The starting design is an antibody Fv whose heavy chain (HC) and light chain (LC) sit against a loop and a neighbouring strand of the target, a DUF952 domain-containing protein from Glomeraceae. All structures here are predicted, and every binding outcome is computed from them rather than measured.

Target sequence: MYDFKVNFLYKILLTSHELPPLSSLEIPIPLTPLDKKDGFIHLSNSTQVIQTAVRFFGNEDEILVLKISYNQNGIKENVKWEAPPELEERFPHLYGDLLIKHIIDIVQVKRLKKGGDKGFEWPEGWLET

Starting design: VH: QVQLVQSGAEVKKPGASVKVSCKASGYYYTTKVMNWVRQAPGQGLEWMGEISLLLSPKYYDEKFQGRVTMTRDTSISTAYMELSRLRSDDTAVYYCARSERPQGPDFAYWGQGTTVTVSS VL: DIQMTQSPSFLSASVGDRVTITCRASQSISDSLAWYQQKPEKAPKRLIYKTSSLESGVPSRFSGSGSGTEFTLTISSLQPEDFATYYCQQFLKSPLTFGQGTKLEIK

In silico complex, binder last:
Amino acid sequence: MYDFKVNFLYKILLTSHELPPLSSLEIPIPLTPLDKKDGFIHLSNSTQVIQTAVRFFGNEDEILVLKISYNQNGIKENVKWEAPPELEERFPHLYGDLLIKHIIDIVQVKRLKKGGDKGFEWPEGWLET
Amino acid sequence: QVQLVQSGAEVKKPGASVKVSCKASGYYYTTKVMNWVRQAPGQGLEWMGEISLLLSPKYYDEKFQGRVTMTRDTSISTAYMELSRLRSDDTAVYYCARSERPQGPDFAYWGQGTTVTVSS
Amino acid sequence: DIQMTQSPSFLSASVGDRVTITCRASQSISDSLAWYQQKPEKAPKRLIYKTSSLESGVPSRFSGSGSGTEFTLTISSLQPEDFATYYCQQFLKSPLTFGQGTKLEIK
Repeated sequence: MYDFKVNFLYKILLTSHELPPLSSLEIPIPLTPLDKKDGFIHLSNSTQVIQTAVRFFGNEDEILVLKISYNQNGIKENVKWEAPPELEERFPHLYGDLLIKHIIDIVQVKRLKKGGDKGFEWPEGWLET
Repeated sequence: QVQLVQSGAEVKKPGASVKVSCKASGYYYTTKVMNWVRQAPGQGLEWMGEISLLLSPKYYDEKFQGRVTMTRDTSISTAYMELSRLRSDDTAVYYCARSERPQGPDFAYWGQGTTVTVSS
Repeated sequence: DIQMTQSPSFLSASVGDRVTITCRASQSISDSLAWYQQKPEKAPKRLIYKTSSLESGVPSRFSGSGSGTEFTLTISSLQPEDFATYYCQQFLKSPLTFGQGTKLEIK
């Protein structure tokens, strides 16, 4: 169930997060402080990314979201679906680098004032299973 | 459909600067990278650098470092390339070009080109 | 920097001929290669991306192959509208680099 029919994973970054040149496909995206501390890159599926944005980024006016093809070398074989302590839901954790070549799109997503169910205004049709 | 429309031809003297604009119309992702490529008469294509249309990171080929400045104005969907201290060998057609994806700087869309002539 | 070398630089062929243009990279670029067609006084047009993926609207007589350091563009049956200059481009890493071009002329 955890990766059944999963085609895309997502990563939220602060807009202040420095990205390497997008024309250099083999350069890794710098780790966030949390990913560095935990020893893996925290990713989300299409429904989890909405919840993660609301829960952990609700004070940001805008966020960056990376869209990643799940079924590619360096991603699927390095992802473990793990539950945080005291939760049943499993989240995709990438044990390896997230390279520029793994990213199929980047969008900047704006927060809805006073937060609705989603908290942010997602581009129509952009989030895909 | 995405279209890139560039500013018109320029004639400049050596030592001057030129600023070329590239306006994007119709688009489906807000964080596309804009690239600038030039072509001297009878010559091949030469990449100059890139800028994100939304986030403003910019990376230049070392050949142009210190002479080129790439900027953008997201409110009018326009990218700019300014080349300073012009020489006669900067005479070229200057193109803006973009990919659909941030990880694939293969250029799906090209502007029509802006001819810059540098002569005394 | 990754250097891209095209061969031949100039090619003369007849309508109906099979034409092959090669592109070599100075180091592996995996499959991160695109092919462009440029007609006189026009901007380049992307034909193929990621070595072999045909751009929408490009005739099926165009094909691309290769990997690593050696790549080819093939036109299976040359048409009059195919005379142009063709460029390969690596897009693995900055600075992005193009081959020097192949000018294809009709006999």

Numbering runs sequentially along each chain. Binder residues carry HC or LC, and residues without a prefix belong to the target.

Along the target loop from L19 to E26, HC E50 hydrogen-bonds to L22 and S23, HC Y59 rests on P20 and P21, and the third LC binding loop covers S23 to E26. HC P102 and HC Q103 lie against the stretch from I100 to I106, which runs into the strand. Each mutant is built on and compared with the reference, the best design so far.

Might the mutant with Y to F at HC position 29 be expected to bind more poorly? Yes, poorer binding is expected. HC Y29 only grazes V107, and phenylalanine removes just its hydroxyl, yet the mutant cannot be placed reliably on the target. So slight a contact does not explain the loss.

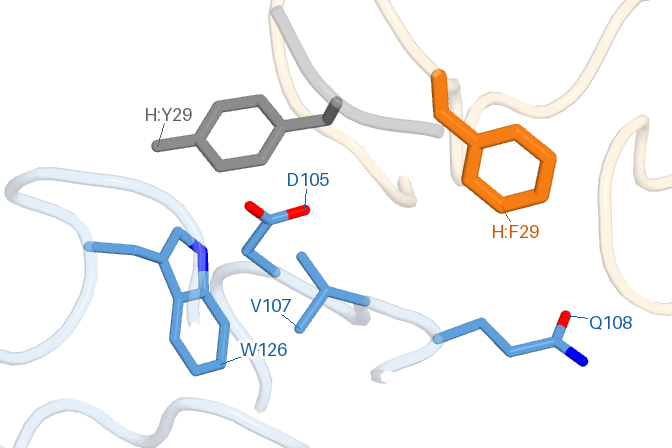
Y to F at HC position 29, overlaid on the reference pose near V107 and Q108, with the old side chain gray, the new one orange and target residues blue. In every panel, a dashed line is a polar contact in that particular model; a bond that most other predictions lack is treated as absent in the text.

Suppose Q to E at HC position 103 and K to Y at LC position 93 were present. Would this be a poorer binder? Yes, a poorer one is predicted, with an uncertain pose. HC Q103 hydrogen-bonds to the backbone of K101, H102 and I103, while LC K93 leans on S24. Glutamate cannot donate hydrogen bonds as glutamine does, which may matter, but either edit could be responsible.

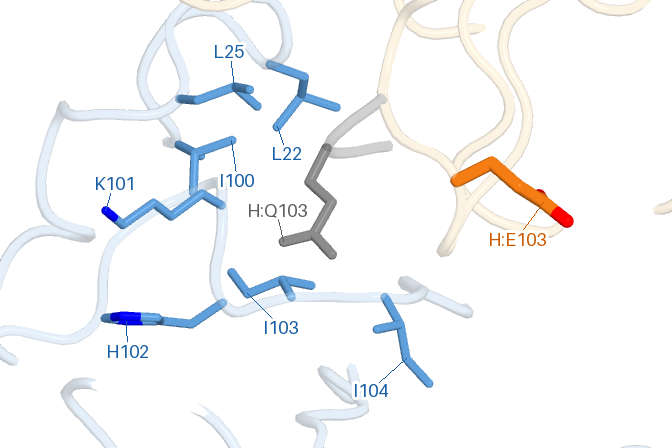
Q to E at HC position 103, overlaid on the reference pose beside I100 to I104.

Does the mutant with E to P at HC position 50 bind more tightly than the reference? No, predicted binding is weaker. HC E50 bonds to the backbone of L22 and S23 and to the S23 side chain. The mutant's placement is unclear, but proline has no polar side-chain group to make those bonds, a likely reason for the decline.

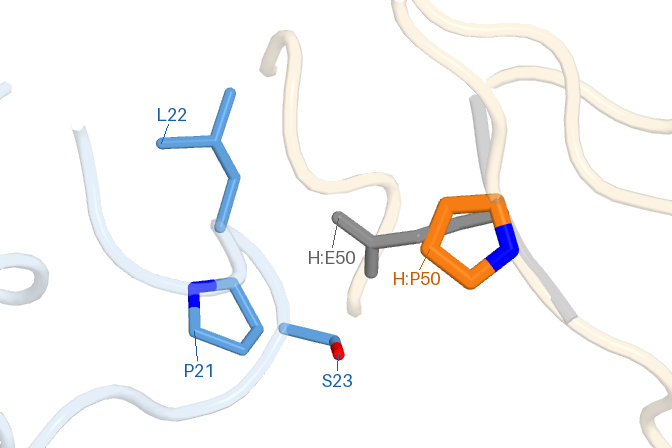
E to P at HC position 50, overlaid on the reference pose beside P21, L22 and S23.

Is P to V at HC position 102, with S to R at LC position 94, an improvement or a regression? A predicted regression, with no dependable pose. HC P102 lies on I104, D105 and I106, and LC S94 hydrogen-bonds to S23 and S24. Arginine may crowd the target loop, or replacing proline may loosen the binder's own loop.

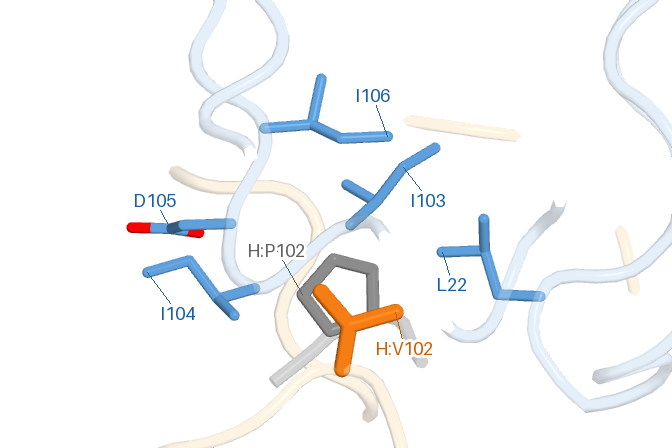
P to V at HC position 102, with L22 and I103 to I106.

Do Y to N at HC position 29 and E to F at HC position 50 give better affinity? No, computed affinity is poorer, and the new contacts are uncertain. Phenylalanine cannot reproduce the glutamate's bonds to L22 and S23. However, HC Y29, at the edge of V107, has already proved sensitive, so both edits may contribute.

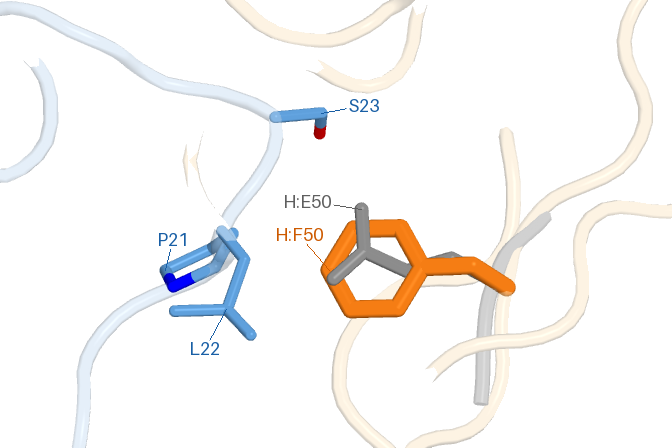
E to F at HC position 50, overlaid on the reference pose near P21 to S23.

Is the interaction likely to be reinforced by P to F at HC position 102 and L to A at LC position 92? Yes, it is predicted to be reinforced, and this mutant becomes the reference. HC F102 keeps the proline's contacts with I104 to I106 and adds L22 and I103, plausibly bridging hydrophobic surfaces of loop and strand. LC A92 stops packing against L25, and its backbone bond moves from L25 to E26.

Nearby, LC F91 gains a backbone bond to L25, HC N35 bonds to S23 and HC L55 meets I106, while the bonds from HC Q103 to H102 and LC S94 to S23 disappear. Neither edit can be credited alone.

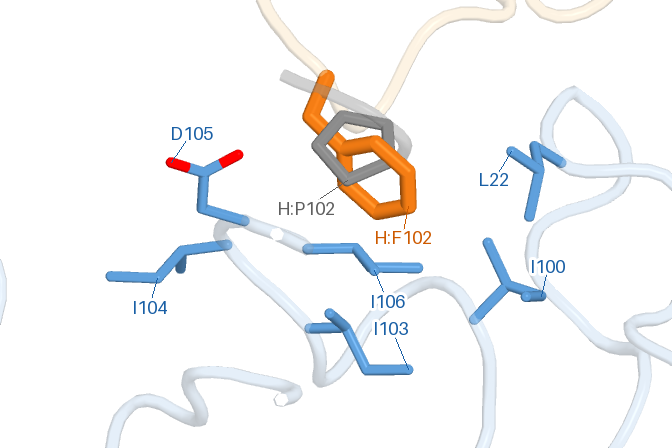
P to F at HC position 102, with L22, I100 and I103 to I106.

Might E to S at HC position 50, with F to I at HC position 102, be expected to weaken binding? Yes, far poorer binding is expected, and no reliable pose emerges. Serine is probably too short to make the glutamate's bonds to L22 and S23, and isoleucine may fail to span from L22 to the strand as the ring does.

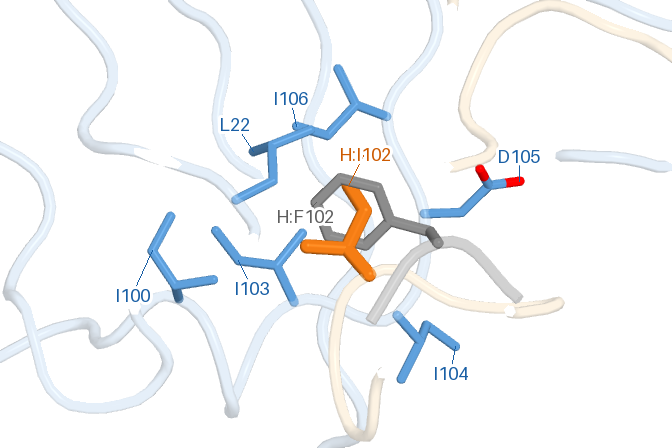
F to I at HC position 102, with L22 and I103 to I106.

Suppose G to N at HC position 104 and S to L at LC position 32 were present. Would the binder be poorer? Yes, it is modelled as poorer. LC L32 trades serine's hydrogen bond to E26 for packing against L25, and HC N104 loses glycine's faint touch on L22 and S23. HC Y59 also lets go of L19 and P20, while HC L54 replaces HC L55 on I106. The lost polar contacts may outweigh the added packing.

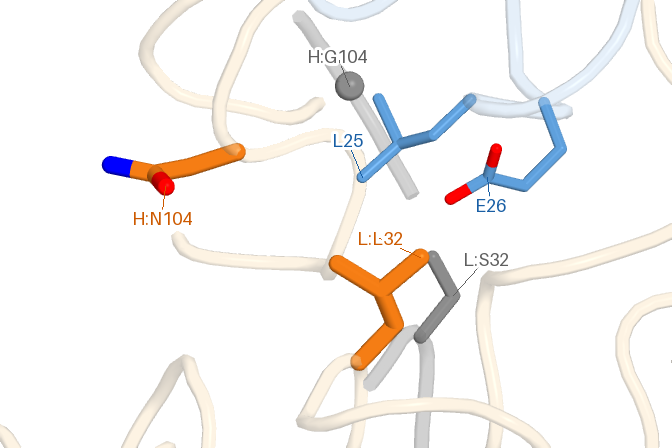
S to L at LC position 32 and G to N at HC position 104, with L25 and E26.

Does the mutant with F to W at HC position 102 and S to R at LC position 30 bind more tightly? No, predicted binding is essentially unchanged, so the reference stays. Tryptophan covers the same residues as phenylalanine, suggesting that either ring fits. Where serine only brushes E26 and K101, LC R30 forms a salt bridge with E26 but approaches the positive K101, which may cancel the benefit.

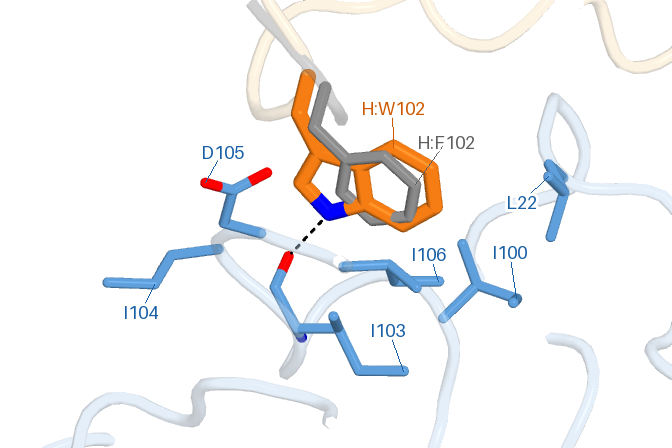
F to W at HC position 102, with L22 and I103 to I106.

In terms of binding, is L to W at HC position 55, with L to Q at LC position 96, an improvement or a regression? A computed regression. HC W55 keeps I106 and adds L19 and L64, and LC Q96 turns packing against S23 into hydrogen bonds. These richer contacts do not explain the result, though fitting a bulky ring or burying an amide could carry a cost.

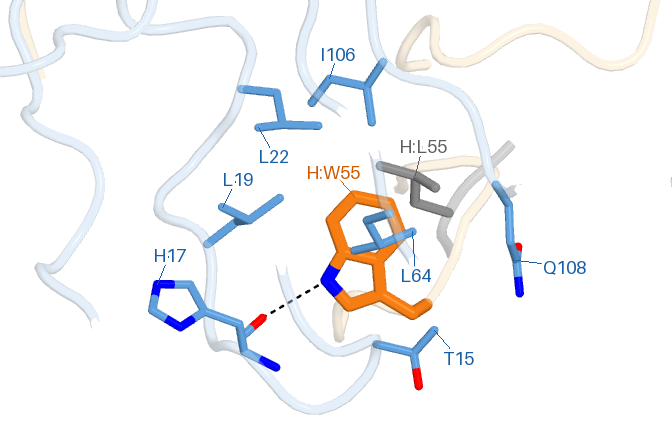
L to W at HC position 55, with L19, L64 and I106.

Does F to N at LC position 91 give better affinity than the reference has? Yes, predicted affinity is better, and the edit is carried forward. Asparagine preserves both the backbone bond and the packing with L25, and LC S32 now touches L25 too. The smaller side chain may let the target loop settle closer to the LC.

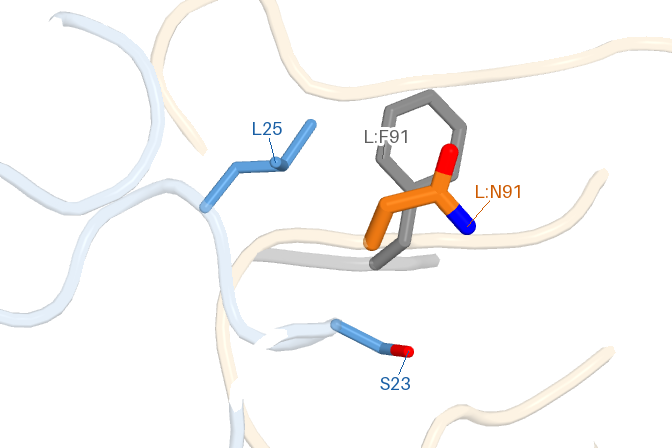
F to N at LC position 91, with S23 and L25.

Is the interaction likely to be reinforced by S to G at HC position 56 and R to N at HC position 101? No, it is expected to stay as it is, and neither edit is kept. HC S56 skims L19, P20 and L22, and HC R101 skims L22, L25, I100 and I103. Neither replacement holds a lasting contact, suggesting that these touches contribute little.

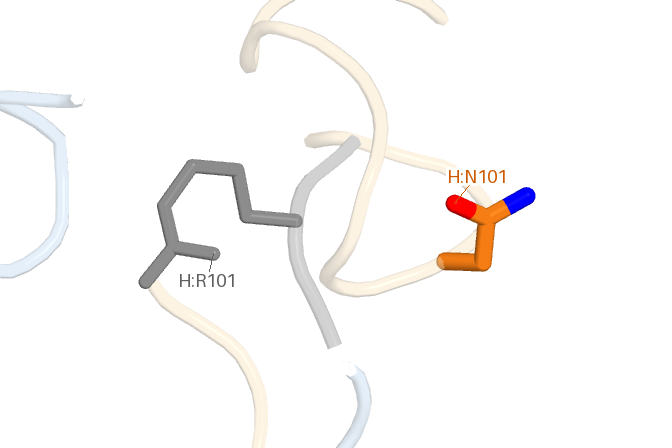
R to N at HC position 101, with the old binder overlaid on the new pose and no target residue near enough to draw.

Might the mutant with E to W at HC position 50 and S to H at HC position 99 bind more poorly? Yes, much poorer binding is expected, with no trustworthy placement. HC E50 packs against P21 and bonds to L22 and S23, while HC S99 just reaches S23. Tryptophan would forfeit those bonds, and two larger side chains may crowd the loop.

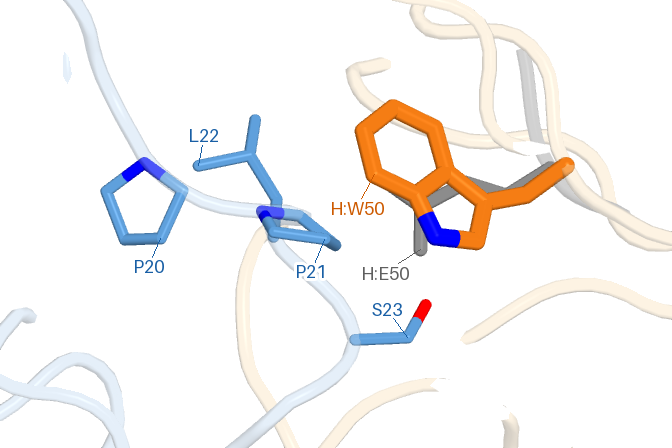
E to W at HC position 50, overlaid on the reference pose beside P20 to S23.

Suppose S to F at HC position 52 and S to L at HC position 99 were present. Would the binder be poorer? No, it is predicted to be far better, and it becomes the reference. HC S52 hardly reaches L22, whereas HC F52 nestles against L19, L22 and L64. HC L99 gives up serine's light touch on S23. Elsewhere, HC L54 meets V107, and HC Q103 gains a backbone bond to I104 and contact with D105. Covering the leucine patch is the likeliest explanation, but HC L99 may help indirectly.

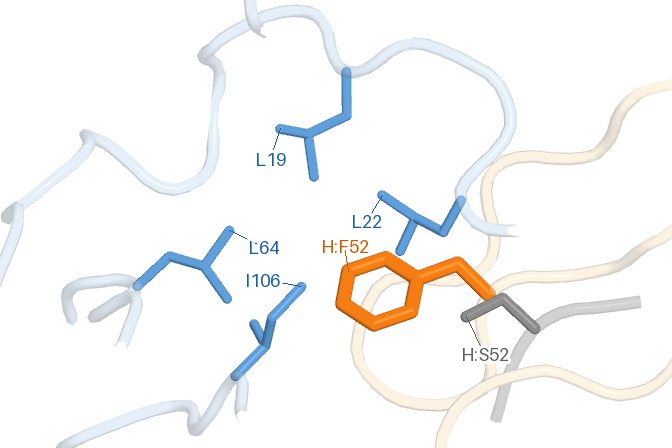
S to F at HC position 52, with L19, L22, L64 and I106.

Does the mutant with I to V at LC position 29 and S to A at LC position 94 bind more tightly? No, modelled binding is about the same, and the reference stands. Both residues at LC position 29 merely graze E26. LC A94 loses the hydroxyl's bond to S24 but keeps the backbone bond and the contact with P21, so the hydroxyl appears dispensable.

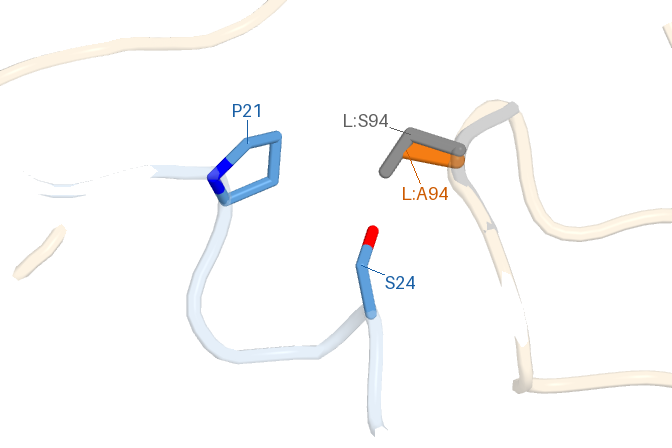
S to A at LC position 94, with P21 and S24.

Is S to R at LC position 32 an improvement or a regression? A regression in predicted binding. Both side chains lie against L25 and E26, and arginine replaces the hydrogen bond to E26 with a salt bridge. The contacts alone do not explain the loss, but confining a long, charged side chain here may cost more than the pairing returns.

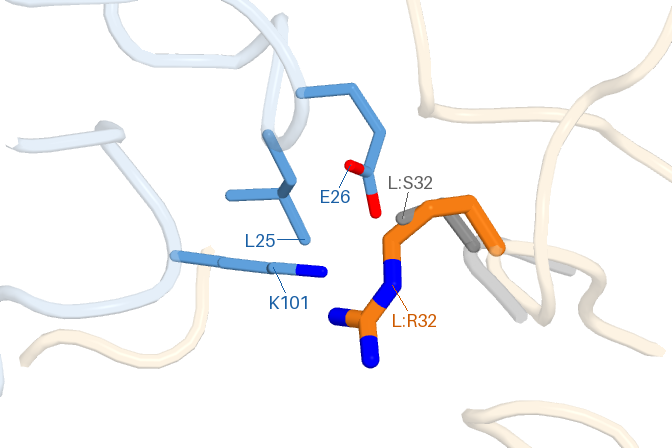
S to R at LC position 32, with L25, E26 and K101.

Do P to R at HC position 57 and T to V at LC position 51 give better affinity? No, computed affinity is about equal, and neither is kept. Unlike proline, HC R57 reaches the backbone of T15 and H17, while LC position 51 has no stable contact either way. Hydrogen bonds at the rim may gain little because water competes for them.

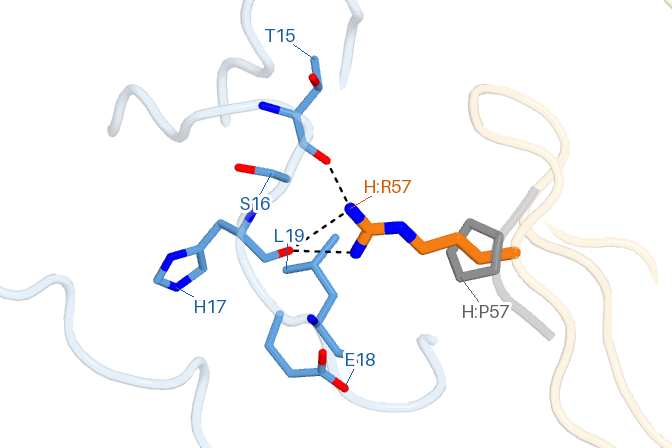
P to R at HC position 57, with T15 to L19.

The best design overall is predicted to bind far better than the start, and its modelled interface is confident. It carries S to F at HC position 52, S to L at HC position 99, P to F at HC position 102, F to N at LC position 91 and L to A at LC position 92.

Final design: VH: QVQLVQSGAEVKKPGASVKVSCKASGYYYTTKVMNWVRQAPGQGLEWMGEIFLLLSPKYYDEKFQGRVTMTRDTSISTAYMELSRLRSDDTAVYYCARLERFQGPDFAYWGQGTTVTVSS VL: DIQMTQSPSFLSASVGDRVTITCRASQSISDSLAWYQQKPEKAPKRLIYKTSSLESGVPSRFSGSGSGTEFTLTISSLQPEDFATYYCQQNAKSPLTFGQGTKLEIK

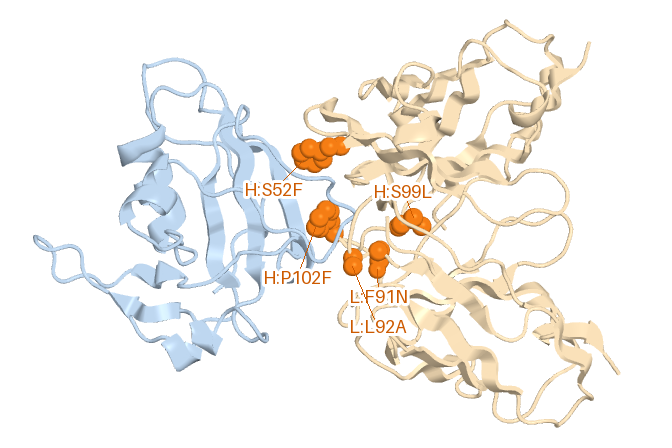
The final complex, with the target pale blue, the binder pale orange and side chains that differ from the start as orange spheres.

For this target, the predictions favor aromatic rings over its hydrophobic surface: phenylalanine at HC position 52 against L19, L22 and L64, and phenylalanine, or perhaps tryptophan, at HC position 102 between L22 and I103 to I106. Both preferences are inferred from paired edits. Beside these rings they favor polar anchors, with HC E50 bonding to L22 and S23 and HC Q103 lying along the strand. Around L25 and E26 they favor compact side chains, with LC S32 supplying a hydroxyl and LC N91 and LC A92 bonding through their backbones.

The predictions argue against replacing HC E50 or HC Y29, or enlarging LC S32, since every mutant that does so fares worse. Valine and isoleucine at HC position 102 also look unfavorable, though neither is tried alone. Extra salt bridges to E26 and hydrogen bonds at the rim bring no predicted gain in these mutants.